# Substitutions in a nanobody directed at Sporosarcina YqfC

A site built mainly from β-strands poses a mixed chemical problem: exposed backbone groups need hydrogen-bond partners, while nonpolar and charged side chains lie close together. The sporulation protein YqfC from Sporosarcina presented such a surface to a nanobody (VHH). All structures and binding effects described here were computed, not measured.

Target sequence: MKKLFALHPSITIDEFNSVRITGNYQLTTLTEQSVSLQTDDYALTIRGEDVTVLELTEQHVYISIIELTEVSIRHKPAEEKLYES

Starting nanobody: QVQLQESGGGLVQPGGSLRLSCAASGFTIGPYNMYWVRQAPGEGREWVSVINRSGSVTYYADSVKGRFTIARDNVKNTLYLLMDSLKSDDTAVYYCAAVRKRPDSGFAETHWGQGTQVTVSS

Numbering is sequential along each chain, not by an antibody scheme. Target residues are labelled as such; all others belong to the binder. Each variant was made from the template, the best design at that point.

## 1. Positions 59 and 100

With Y to L at position 59 (CDR2) and R to Y at position 100 (CDR3), predicted binding deteriorated, and the template was kept. Y59 had hydrogen-bonded to the backbone of target Y25 and rested against target Y25, Q26, L27 and L56, whereas R100 only grazed target L54. Leucine lacks the hydroxyl for that bond, but the variant could not be reliably placed, leaving the cause uncertain.

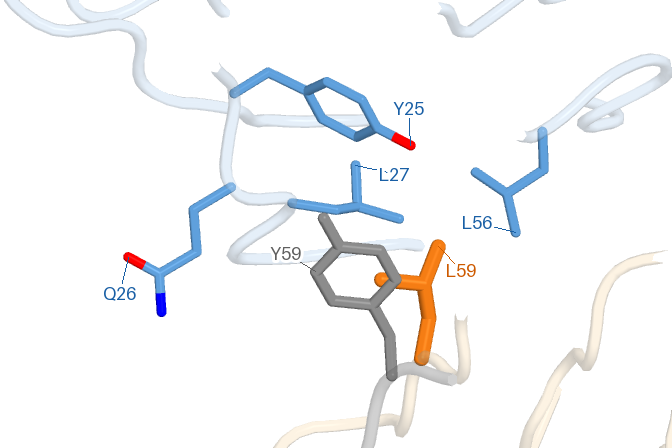
Y to L at position 59 (old side chain gray, new orange), with target Y25, Q26, L27 and L56 in blue. Dashes in these pictures mark polar contacts in a single prediction; the text counts only contacts that most of the models share.

## 2. Positions 33 and 101

All told, the variant with N to W at position 33 (CDR1) and K to M at position 101 (CDR3) was predicted to bind more weakly and was dropped. N33 had bonded to the backbone of target L54, and K101 had formed a salt bridge with target E55. No dependable model emerged, although added bulk or lost charge could have contributed.

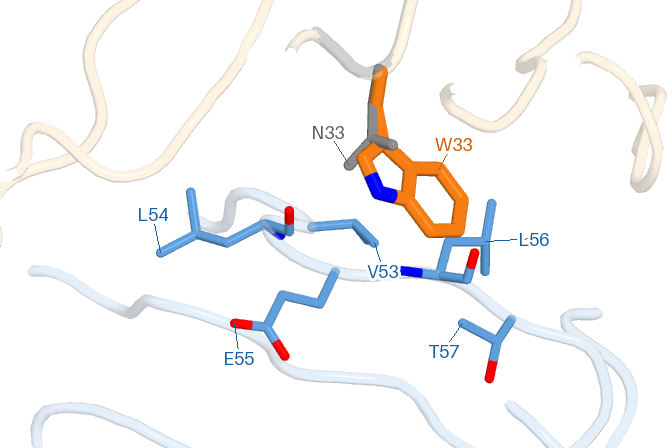
N to W at position 33, overlaid on the template's pose near target V53 through T57.

## 3. Positions 57, 59 and 101

The binder received V to Y at position 57 (CDR2), Y to S at position 59 and K to P at position 101. Predicted binding was impaired, and the template stayed. V57 had nestled against target L56, T57 and E58. The new geometry was unresolved, but the substitutions also removed the ring at 59 and the charge at 101.

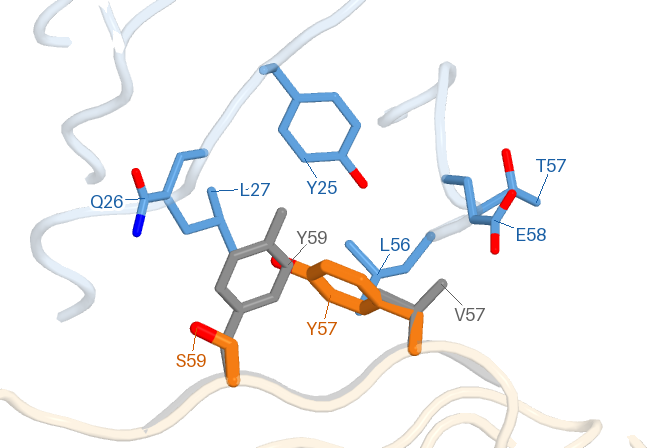
Y to S at position 59 and V to Y at position 57, overlaid on the template's pose near target Y25, L27, L56 and E58.

## 4. Positions 59, 101 and 106

Relative to the template, Y to W at position 59, K to R at position 101 and G to Y at position 106 (CDR3) strongly favored modelled complex formation. This variant became the template.

W59 traded the tyrosine's contacts for packing against target L27, T29 and L30 and a hydrogen bond to the backbone of target T28. R101 kept the salt bridge with target E55 and added a hydrogen bond to target Y62. Whereas G106 had hardly reached the target, Y106 lay against target N17 and bonded through its own backbone to target S64. Larger side chains plausibly covered the strands better, but no substitution was tested alone.

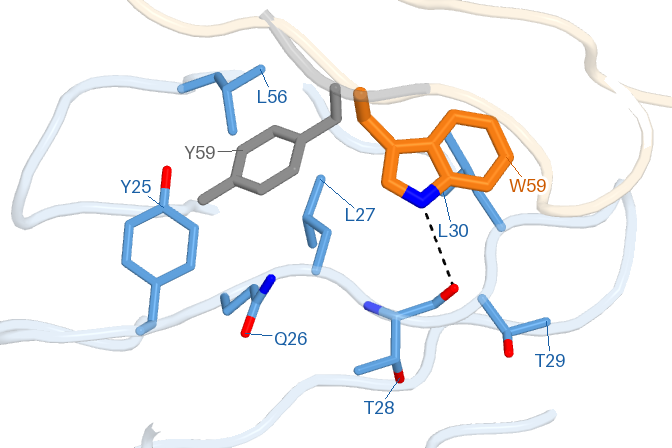
Y to W at position 59, with target Y25 through L30 and L56.

## 5. Positions 35 and 105

With Y to F at position 35 (CDR1) and S to A at position 105 (CDR3), predicted binding deteriorated sharply, and neither was kept. F35 lost the hydrogen bond to the backbone of target V53, while A105 gave up only a glancing contact with target Y62. The tyrosine hydroxyl was the likelier loss, although W59 and R101 also shifted their contacts.

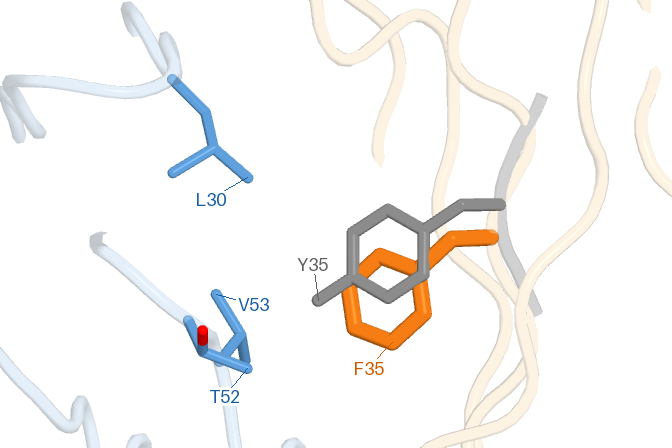
Y to F at position 35, with target L30, T52 and V53.

## 6. Positions 59, 100 and 106

Overall, the variant with W to Y at position 59, R to Y at position 100 and Y to G at position 106 was predicted to bind far more weakly and was discarded. No trustworthy complex was obtained. Reverting positions 59 and 106 may have cost packing at target L30 and N17, but Y100 could also have mattered.

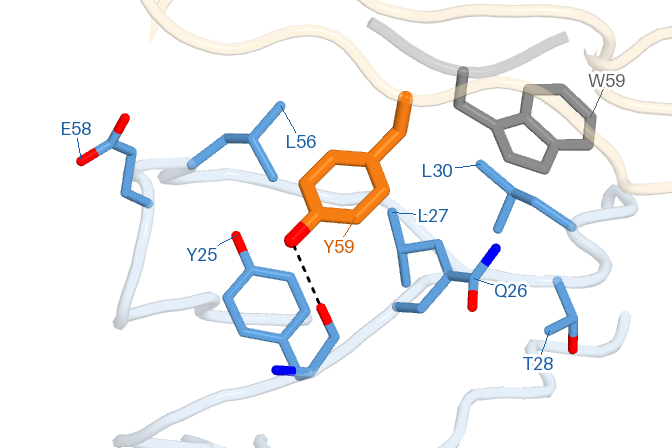
W to Y at position 59, with target Y25, L27, T28, L30 and L56.

## 7. Positions 59 and 106

The binder was changed by W to Y at position 59 and Y to N at position 106. Weaker predicted binding followed, so the template remained. Y59 still met target L27 and L30 but lost target T28 and T29. N106 hydrogen-bonded to target N17 and Y62 and kept the backbone bond to target S64. The added polar contacts apparently did not offset the losses.

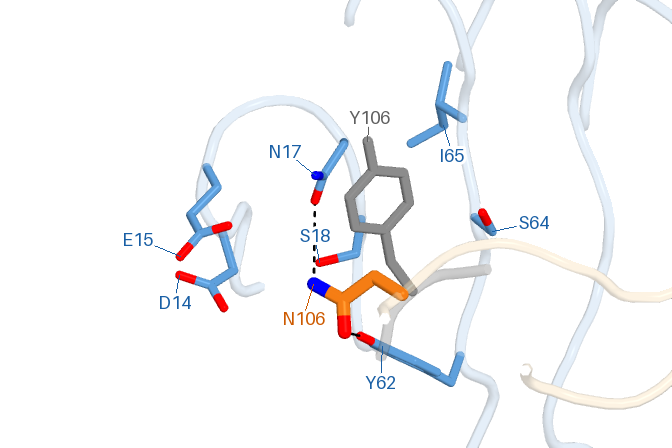
Y to N at position 106, with target N17, S18, Y62 and S64.

## 8. Position 56

Compared with the template, S to N at position 56 (CDR2) seemed to leave modelled complex formation unaffected and was not adopted. The longer side chain leaned on target E58, which serine had only brushed, suggesting that this loop contact was worth little.

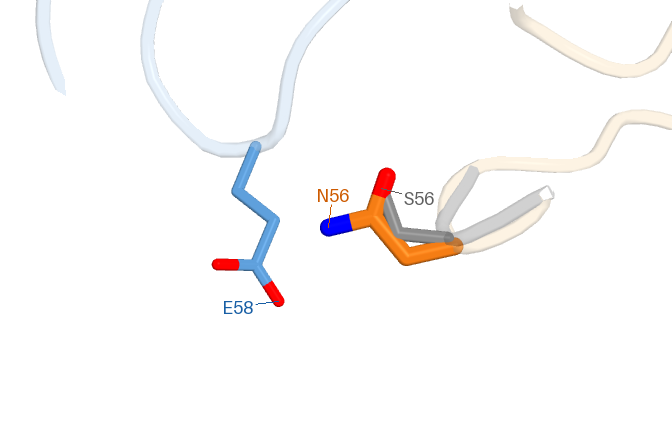
S to N at position 56, with target E58.

## 9. Positions 50, 59 and 100

With V to I at position 50 (CDR2), W to M at position 59 and R to S at position 100, predicted binding deteriorated greatly, and the template stood. V50 had adjoined target L56, and methionine offers neither the flat ring nor the hydrogen-bond donor of W59. Without a settled binding mode, these effects could not be separated.

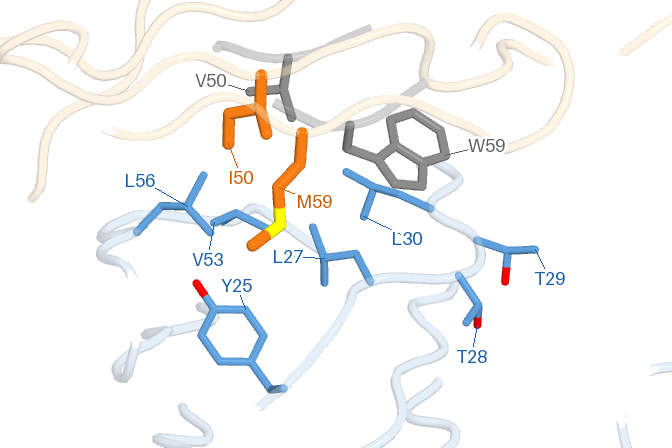
W to M at position 59 and V to I at position 50, with target L27 through L30, V53 and L56.

## 10. Position 106

All told, the variant with Y to H at position 106 was predicted to bind more strongly and became the template. Like tyrosine, histidine lay against target N17 and kept the backbone bond to target S64. A smaller polar ring might suit this polar patch, but the unchanged contacts did not explain the gain.

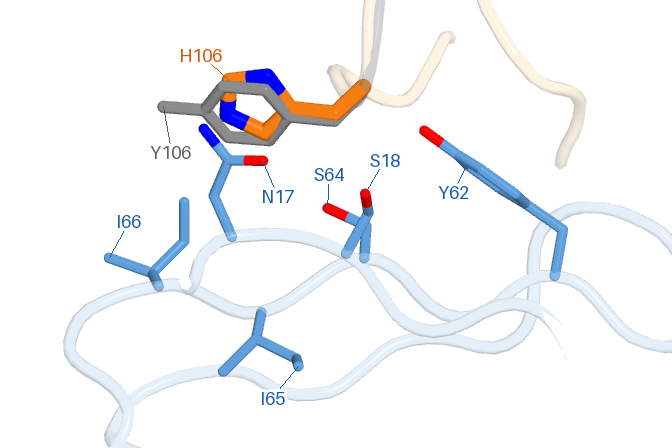
Y to H at position 106, with target N17, S18, Y62 and S64.

## 11. Position 101

The binder received R to Y at position 101. Predicted binding was severely impaired, and arginine was retained. Y101 still covered target L54 and Y62, but lost the salt bridge with target E55 and the hydrogen bond to target Y62. H106 also left target N17 and S64. Arginine may therefore have helped position CDR3, despite lying near the positive target R20.

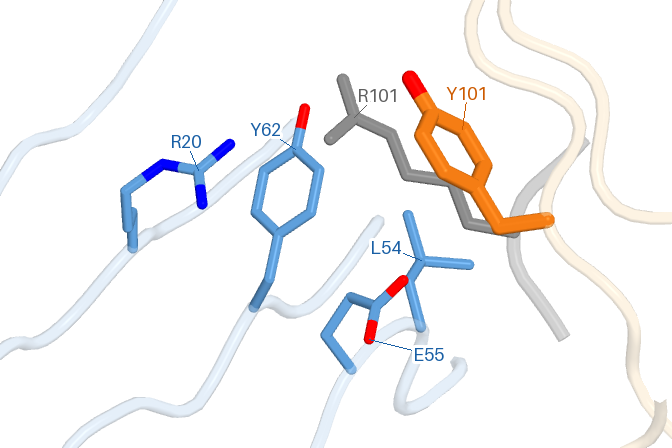
R to Y at position 101, with target R20, L54, E55 and Y62.

## 12. Positions 33, 52 and 106

Relative to the template, N to T at position 33, N to I at position 52 (CDR2) and H to L at position 106 strongly disfavored modelled complex formation and were dropped. N33 and N52 had bonded to the backbone of target L54 and L56, respectively. An isoleucine side chain cannot do so, but the variant's placement was too uncertain to assign a cause.

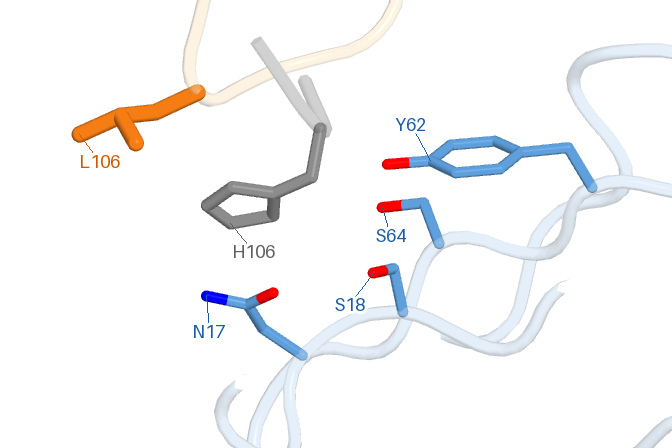
H to L at position 106, overlaid on the template's pose near target N17, S18, Y62 and S64.

## 13. Positions 33 and 56

With N to I at position 33 and S to N at position 56, predicted binding improved, and both entered the template. I33 exchanged the bond to the backbone of target L54 for packing along target V53, L54 and E55, while N56 only skimmed target E58. Because N56 alone had been neutral in variant 8, the nonpolar contact of I33 probably supplied the gain.

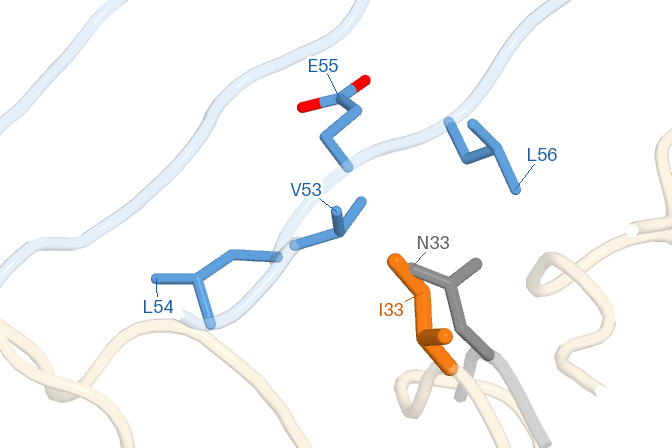
N to I at position 33, with target V53 through L56.

## 14. Positions 50 and 57

Overall, the variant with V to E at position 50 and V to T at position 57 was predicted to bind much more weakly and was set aside. V50 had sat loosely beside target L30 and L56, and V57 against target L56 through E58. Burying charge or polarity near these leucines was plausibly costly, although no reliable structure showed it.

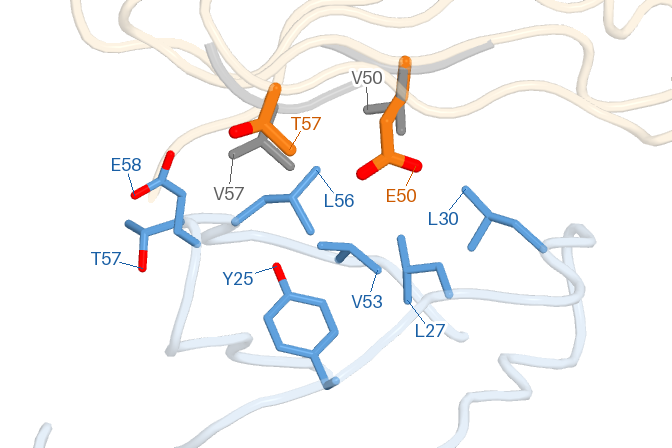
V to T at position 57 and V to E at position 50, overlaid on the template's pose near target L30, L56, T57 and E58.

## 15. Positions 35, 101 and 107

The binder was changed by Y to I at position 35, R to E at position 101 and F to V at position 107 (CDR3). A large loss of predicted binding followed, and the template stayed. I35 lacked the bond to the backbone of target V53, and V107 no longer reached target I66. E101 kept contact with target L54 and hydrogen-bonded to target Y62, so the loss could not simply be assigned to charge reversal.

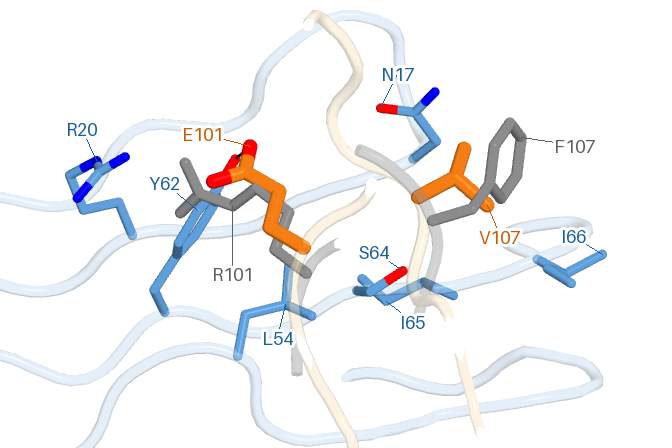
R to E at position 101 and F to V at position 107, with target R20, L54, Y62 and I66.

## 16. Positions 33, 56 and 108

Compared with the template, I to M at position 33, N to Y at position 56 and A to Y at position 108 (CDR3) heavily disfavored modelled complex formation, and none was kept. M33 shifted from target V53 toward target L56, and Y56 made no lasting contact. Y108 stayed on target L54 and reached target D50 and S64, while H106 lost target N17 and S64, possibly through crowding.

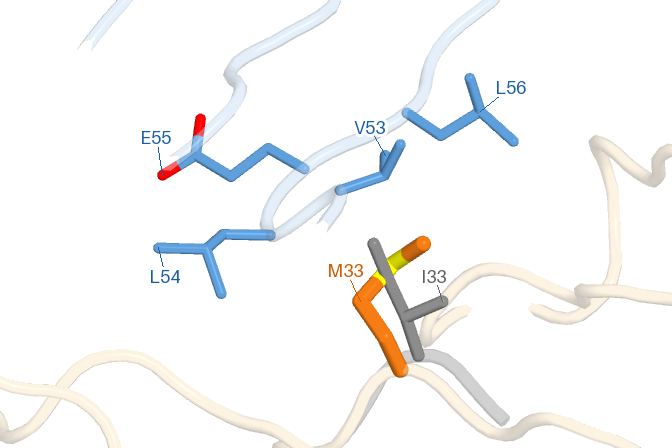
I to M at position 33, with target V53 through L56.

## 17. Positions 59, 101 and 108

With W to Y at position 59, R to W at position 101 and A to I at position 108, predicted binding deteriorated sharply, leaving the template unchanged. Packing partners persisted at each position, although Y59 bonded to the backbone of target L30 instead of target T28. H106 again lost target N17 and S64, suggesting that bulkier neighbors disturbed CDR3.

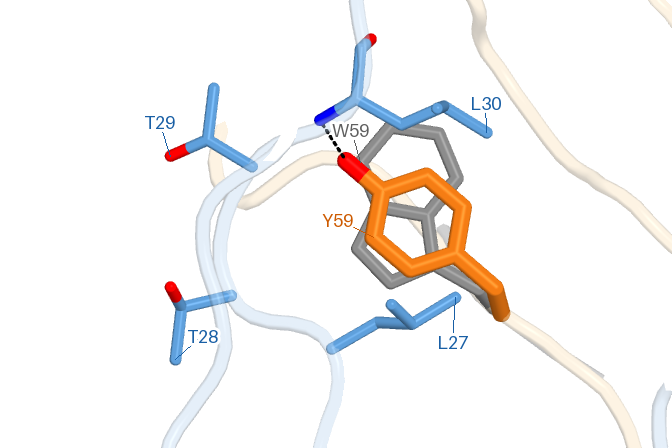
W to Y at position 59, with target L27 through L30.

## Final design and preferences of the site

Variant 13 was the best design, with far stronger predicted binding than the start and a confidently modelled interface. It carried I33, N56, W59, R101 and H106.

Final sequence: QVQLQESGGGLVQPGGSLRLSCAASGFTIGPYIMYWVRQAPGEGREWVSVINRSGNVTWYADSVKGRFTIARDNVKNTLYLLMDSLKSDDTAVYYCAAVRRRPDSHFAETHWGQGTQVTVSS

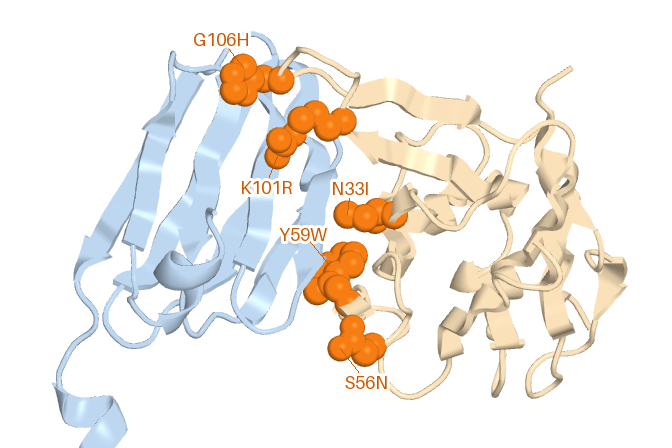
The final complex, with the target pale blue, the binder pale orange and side chains differing from the start as orange spheres.

The predictions favored a binder that combined packing and hydrogen bonding along the target strand from V53 to T57: branched nonpolar side chains at 33 and 57, with Y35 and N52 bonding to the target backbone. Tryptophan at 59 covered target L27, T29 and L30, while framework W47 and R45, never varied, lay on target L30 through E32 and paired with target E32, respectively.

In CDR3, the predictions favored arginine at 101 over target L54 and Y62, although its salt bridge was absent from the final model. They also favored histidine at 106 beside target N17 and S64, accompanied by F107 on target I66 and a small residue at 108. They disfavored tyrosine at 101 and, on evidence from combined substitutions only, tryptophan at 101, bulk at 108, smaller residues at 59, charge at 50, polarity at 57 and loss of hydrogen bonding at 35 or 52.